The target is the bacterial hydrogenase assembly chaperone HypC/HupF.

Target sequence: MCVAIPGQIIEILGEESLVKFGGIKKLINTSLVEDLNVGDYVLVHVGCAIDKLEKEEAEATLEIFYELLKN

Starting binder sequence: SPDETAEKIKKFIENSSPRKIIRLGTILVRTLAHSDHSEEARRLVRELRKPLDEARKNGNVDPVAREIAQIILENLDIIASHIQEVKEILSQ

Co-folded model of the target and the binder:
């Protein structure tokens, strides 16, 4: 899967972080993005965080994805 | 299924404000640029960027949203497949 989607950092574990995507949590390499804190949002591609997202942008993105994907 | 997702995209466009349609266009540019390297996807991203740049500058977003909606509707197969893939990731 090559899709880039927003995820929220739940726990920082050194070079990796536990990141929440909707109903799942995955261990993501976050070492390439600086200044991350728990609660921050990242854009994730191929198991790696590639950018930090502003909270409002990430939430709006996920809201639209959920709206499109519901029933 | 991509066909069901395409119908949801059509209904989203029919029922959404101009600003919501513009936001969908922004999301598509950002996520497709990272995830789909086909020539068709690259063309779609290029086509969307022009009206999206105009939306940042424009007080009347209705014509921009209509242009974005038309581009989305003309490329539903690519977009629906992309959104269906997001569904698979988020529904785990």
């Amino acid at each position: 899967m090559c899709v880039a989607i927003p995820g929220q950092i739940i726990e920082i574990l050194g070079e990796e972080s536990l990141v929440k995507f909707g109903g799942i949590k995955k261990l993501i390499n976050t070492s390439l993005v600086e200044d991350l804190n728990v609660g921050d949002y990242v854009l994730v591609h191929v198991g790696c965080a590639i950018d930090k997202l502003e909270k409002e942008e990430a939430e709006a993105t996920l809201e639209i994805f959920y709206e499109l994907l519901k029933n | 299924s991509p066909d069901e997702t395409a119908e949801k995209i059509k209904k989203f466009i029919e029922n959404s404000s101009p600003r919501k349609i513009i936001r969908l266009g922004t999301i598509l540019v950002r996520t497709l640029a990272h995830s789909d390297h086909s020539e068709e996807a690259r063309r779609l991203v290029r086509e969307l960027r022009k009206p999206l740049d105009e939306a940042r500058k424009n007080g009347n977003v209705d014509p921009v949203a209509r242009e974005i909606a038309q581009i989305i509707l003309e490329n539903l197969d690519i977009i629906a497949s992309h959104i269906q893939e997001v569904k698979e990731i988020l529904s785990q």

Every structure here, like every gain, loss or tie, is computed rather than measured.

What happens when the starting binder has asparagine in place of Lys8, aspartate in place of Lys11 and arginine in place of Lys20? Predicted binding is stronger, and this variant becomes the running best. On helix 1, Asn8 hydrogen-bonds to the target backbone at Leu68 and Lys70, where lysine reached Leu69 and Lys70. Arg20, on helix 2, keeps the salt bridge to target Glu67, while position 11 makes no lasting contact either way. The shorter amide may suit this helix end, though no substitution can be credited alone.

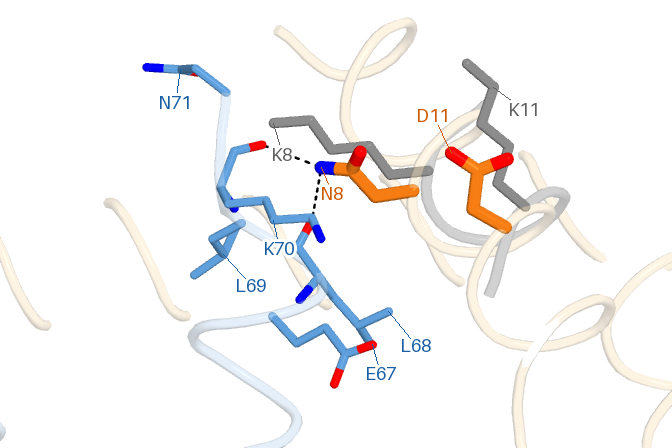
Asparagine for Lys8 and aspartate for Lys11, with target Glu67 to Asn71; old side chains are gray, new ones orange and target residues blue. Dashes in these pictures mark polar contacts in a single prediction; only those that persist from model to model count as bonds in the text.

How does helix 2 take histidine in place of Arg23, leucine in place of Ile27 and glycine in place of Arg30? The modelled interaction gets much weaker, with no reliable placement of the binder. The original residues touched target Ala60, Thr61, Ile64 and Phe65 and paired with Glu57. Glycine cannot form that salt bridge and may also loosen the helix.

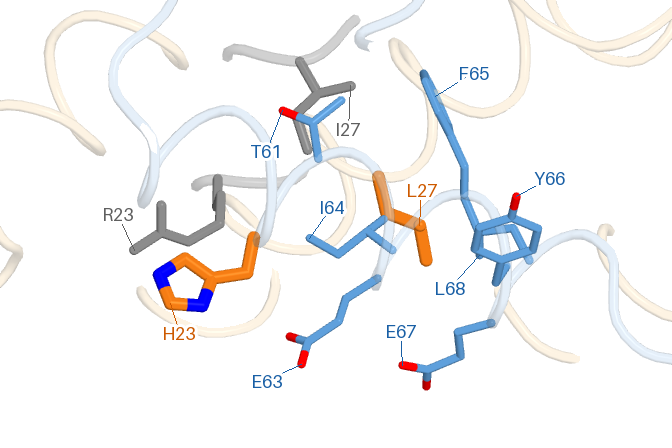
Leucine for Ile27 and histidine for Arg23, overlaid on the earlier pose near target Thr61, Ile64 and Phe65.

What about arginine in place of Glu4, tyrosine in place of Phe12, glutamine in place of Arg30 and leucine in place of Glu85? Predicted binding is far weaker, and the complex is uncertain. Phe12 lay against target Ile64, Glu67 and Leu68, where an added hydroxyl may fit poorly. Glutamine also gives up the charge that paired with target Glu57.

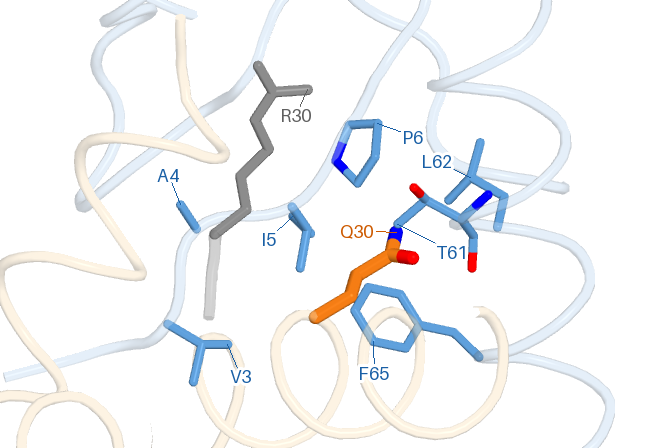
Glutamine for Arg30, overlaid on the earlier pose with target Ala4, Thr61 and Phe65.

Can the binder take aspartate in place of Asn8, and glutamate in place of Ile9, Arg23 and Asp36? The modelled interaction weakens sharply, leaving no dependable pose. Asn8 and Ile9 both touched target Leu68, and Arg23 rested on Ala60 and Ile64. The new carboxylates are probably unwelcome against nonpolar side chains on an already acidic helix.

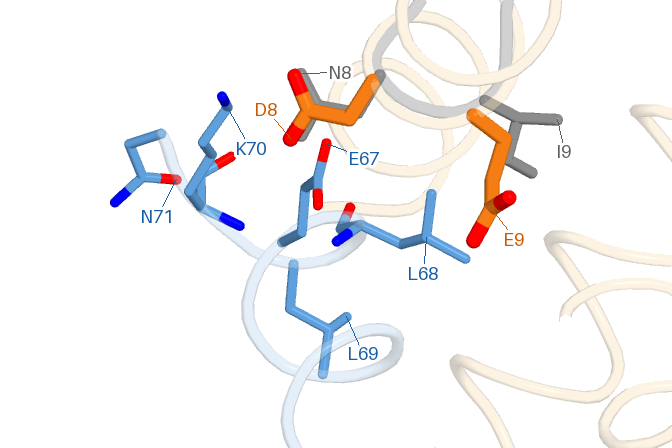
Aspartate for Asn8 and glutamate for Ile9, overlaid on the earlier pose beside target Glu67 to Asn71.

What follows from isoleucine in place of Asn8, histidine in place of Ile27, glutamine in place of Ile83 and tryptophan in place of Ile89? Predicted binding is much weaker, and the model cannot place the binder with confidence. Ile27 and Ile83 both covered target Phe65, so polar replacements plausibly spoil a hydrophobic core. Position 8 loses its hydrogen-bonding side chain, and tryptophan may crowd target Val3 and Ile5.

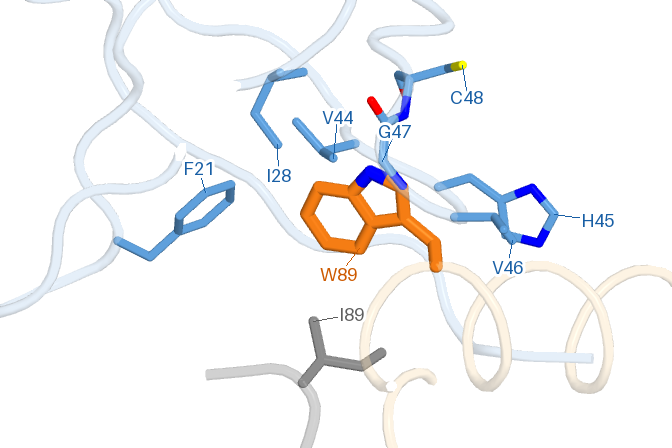
Tryptophan for Ile89, overlaid on the earlier pose with target Phe21, His45 and Val46.

Suppose the binder has leucine in place of Thr31, tyrosine in place of His34, alanine in place of Ser35 and glycine in place of Glu85? The modelled interaction gets far weaker, with no trustworthy arrangement of the chains. Thr31 touched target Phe65, His34 met His45 and Ile50, and Glu85 touched Val3. Larger side chains at 31 and 34 could crowd this area, but the four effects cannot be separated.

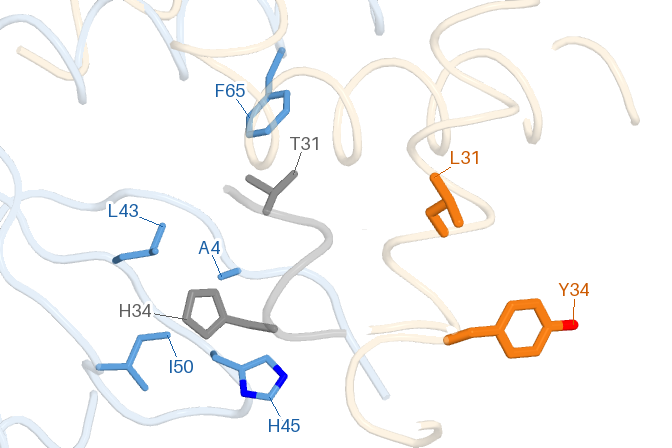
Tyrosine for His34 and leucine for Thr31, overlaid on the earlier pose near target His45, Ile50 and Phe65.

What does tyrosine in place of His34 do alone? Predicted binding is about the same, and the running best stands. Tyrosine still lies on target Ile50 but loses the packing and backbone hydrogen bond with His45. Those contacts appear dispensable, and this substitution by itself does not explain the previous loss.

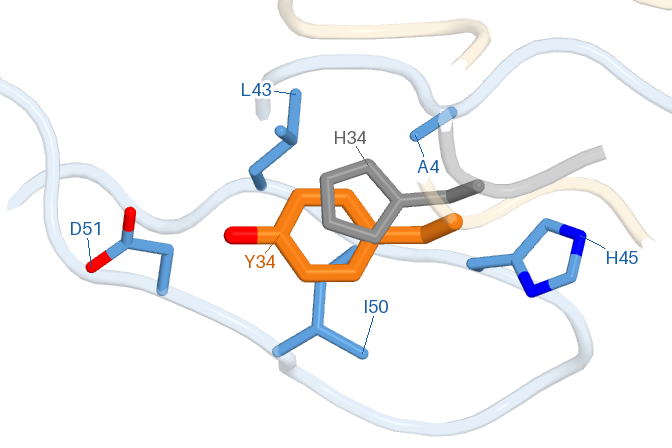
Tyrosine for His34, with target His45 and Ile50.

And tryptophan in place of His82, on helix 4? The modelled interaction gets much stronger, making this the running best. Histidine touched target Val3, whereas tryptophan lies against Cys2. Nearby, binder Ile89 gains target Ile24, and Leu90 takes over from Val86 on target Phe65. The broad ring may cover the target's nonpolar N-terminus better and help seat the helix.

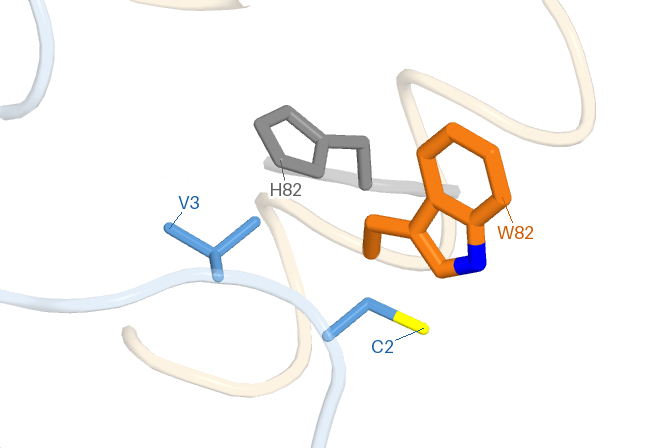
Tryptophan for His82, with target Cys2 and Val3.

What comes of lysine in place of Thr5, methionine in place of Phe12 and His37, and isoleucine in place of Val86? Predicted binding is far weaker. Met12 keeps phenylalanine's partners, Lys5 reaches target Leu69, and Ile86 trades Met1 for Phe65 and Leu69. However, binder Ile89 leaves target Phe21 and Ile24, and Arg30 loses Asp51. Extra bulk at 86 may shift helix 4, though the contacts hardly explain so large a drop.

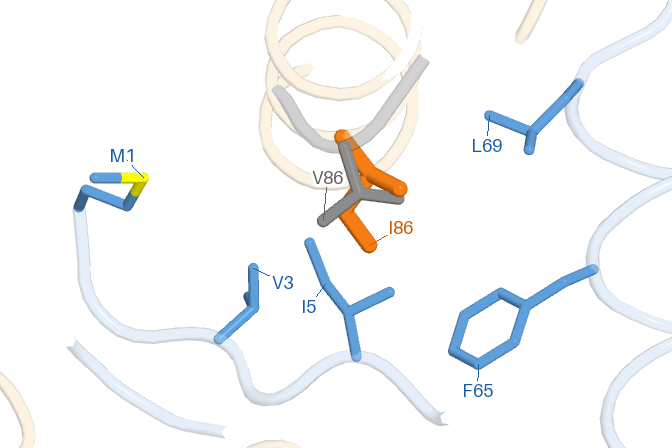
Isoleucine for Val86, with target Val3, Ile5, Phe65 and Leu69.

How does the binder fare with lysine in place of Arg20, tryptophan in place of Arg30, asparagine in place of Leu32 and valine in place of Ile89? The modelled interaction gets considerably weaker. Lys20 still pairs with target Glu67, but Trp30 trades salt bridges to Asp51 and Glu57 for packing. Asn32 releases target Cys2 and Val3, and Val89 falls short of Ile24. Lost charge pairing and thinner hydrophobic cover could both contribute.

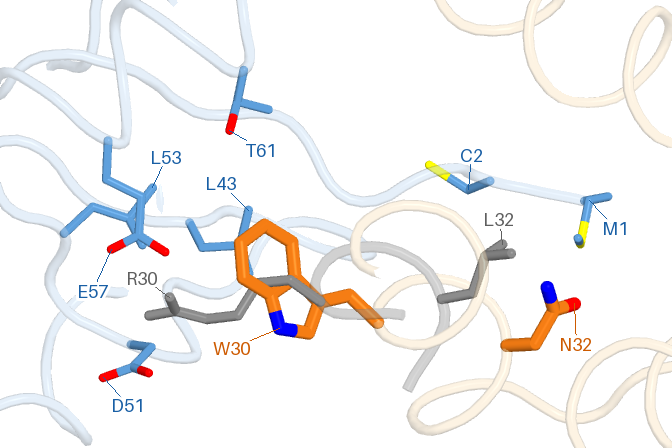
Tryptophan for Arg30 and asparagine for Leu32, with target Cys2, Leu43, Asp51 and Glu57.

What about glutamine in place of Glu4, lysine in place of Arg30, alanine in place of Ser35 and glycine in place of Glu85? Predicted binding is stronger, and all four pass into the running best. Lys30 gives up target Glu57 but keeps the Asp51 salt bridge and lies against Leu43. Gln4 settles on target Asn71, while Ala35 and Gly85 only graze the target. Removing two negative charges may help against this acidic protein.

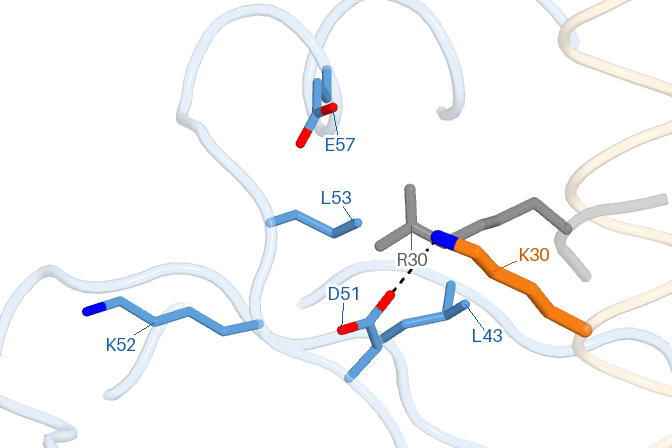
Lysine for Arg30, with target Leu43, Asp51 and Glu57.

What is the effect of isoleucine in place of both Thr5 and Phe12, with histidine in place of Gln92? The modelled interaction gets much weaker. Ile5 reaches target Leu69 and His92 moves from Gly23 to Ile24, but Ile12 loses Ile64, as does binder Arg20. The branched side chain may span target Ile64 and Leu68 less well than a phenyl ring.

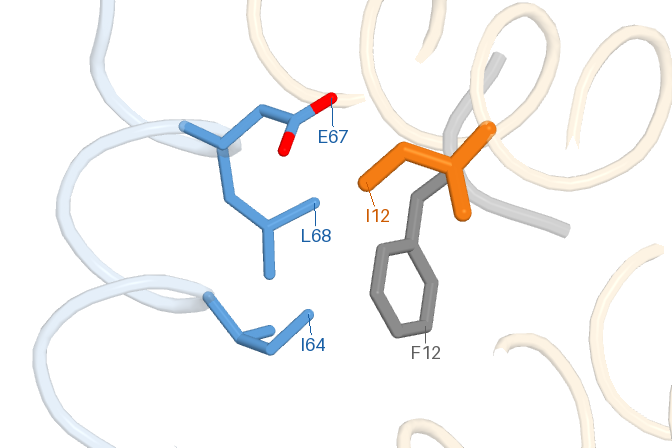
Isoleucine for Phe12, with target Ile64, Glu67 and Leu68.

What if the binder has aspartate in place of Asn8, methionine in place of Arg20 and glutamine in place of Arg23? Predicted binding turns far weaker. Asp8 loses the hydrogen bonds to the target backbone, and Met20 cannot pair with Glu67. Gln23 gains a hydrogen bond to target Thr61, apparently too little to compensate. Aspartate cannot donate hydrogen bonds as asparagine does, and all three substitutions make the binder more negative.

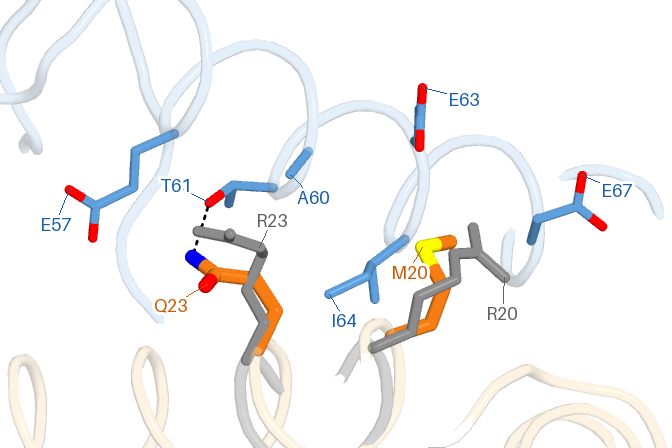
Glutamine for Arg23 and methionine for Arg20, with target Thr61, Ile64 and Glu67.

Does arginine in place of Lys87 matter? The modelled interaction is essentially unchanged, so lysine stays. Both residues lie against target Leu69, and the hydrogen bond moves from Asn71 to the Leu69 backbone. Either long, basic side chain seems to serve.

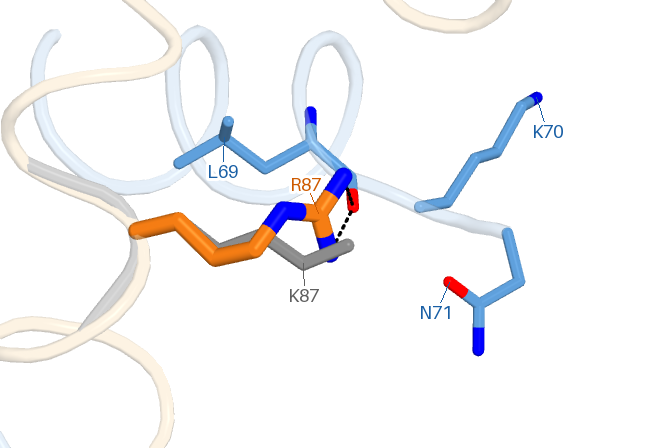
Arginine for Lys87, with target Leu69 to Asn71.

What happens with aspartate in place of Asn8 and tyrosine in place of both Lys30 and His34? Predicted binding is much weaker, and the binder's position becomes uncertain. Tyr34 was tolerated alone in an earlier design. Suspicion therefore falls on Asp8 and Tyr30, which cannot reproduce the hydrogen bonds to the target backbone or the salt bridge to Asp51.

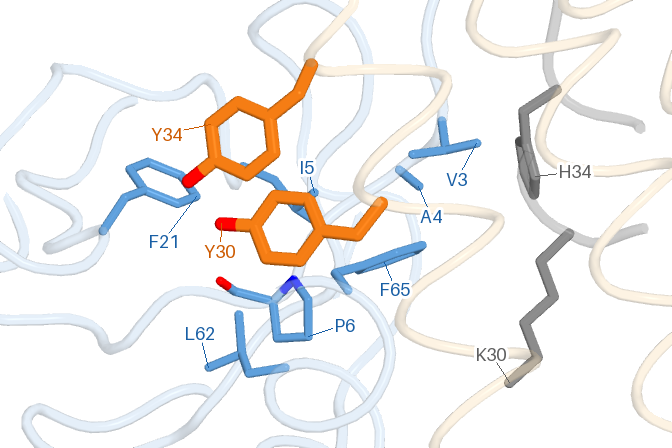
Tyrosine for Lys30 and His34, overlaid on the earlier pose with target Val3, Ile5 and Phe65.

And leucine in place of Thr31, phenylalanine in place of Trp82 and alanine in place of Ile89? The modelled interaction gets far weaker. Leu31 finds nonpolar partners but loses threonine's hydrogen bond to the backbone of target Ala4. Phe82 only brushes the N-terminus, where Trp82 covered Met1 and Cys2 and shared a backbone hydrogen bond with Val3. Ala89 keeps target Ile5 but loses Phe21 and Ile24, so any of the three may contribute.

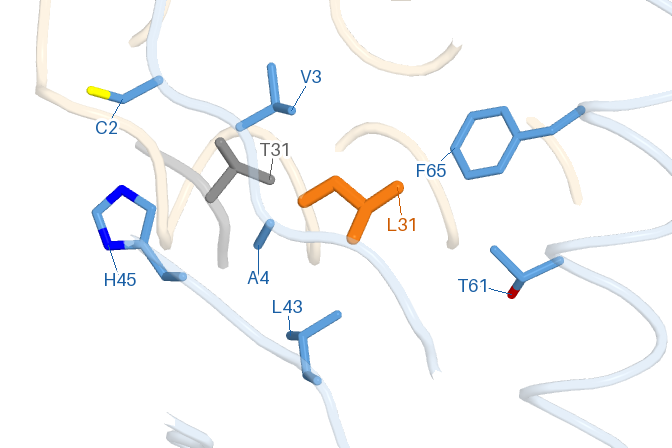
Leucine for Thr31, with target Ala4, Leu43, His45 and Phe65.

The best design overall carries Gln4, Asn8, Asp11, Arg20, Lys30, Ala35, Trp82 and Gly85. Its modelled interface is confident, and its predicted binding is far stronger than at the start.

Final binder sequence: SPDQTAENIKDFIENSSPRRIIRLGTILVKTLAHADHSEEARRLVRELRKPLDEARKNGNVDPVAREIAQIILENLDIIASWIQGVKEILSQ

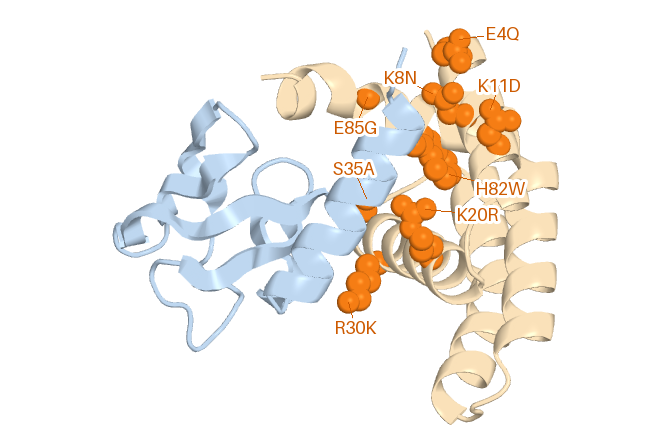
The final complex, with the target pale blue, the binder pale orange and side chains that differ from the start as orange spheres.

What does this target want from a binder? The predictions favor hydrophobic cover of target Ile64, Phe65, Leu68 and Leu69 by binder Phe12, Ile27 and Ile83, with Val86 and Ile89 around target Ile5. Tryptophan at 82, against the target's N-terminus, is the one gain traced to a single substitution. They also favor positive charges at binder positions 20 and 30, facing target Glu67 and Asp51, arginine at 23, and small hydrogen-bond donors at 8 and 31. Position 34 tolerates tyrosine, and 87 tolerates arginine. On the weaker evidence of combined substitutions, they argue against acids at 8, 9 or 23, uncharged residues at 30, polar residues in the hydrophobic core and smaller side chains at 82 or 89.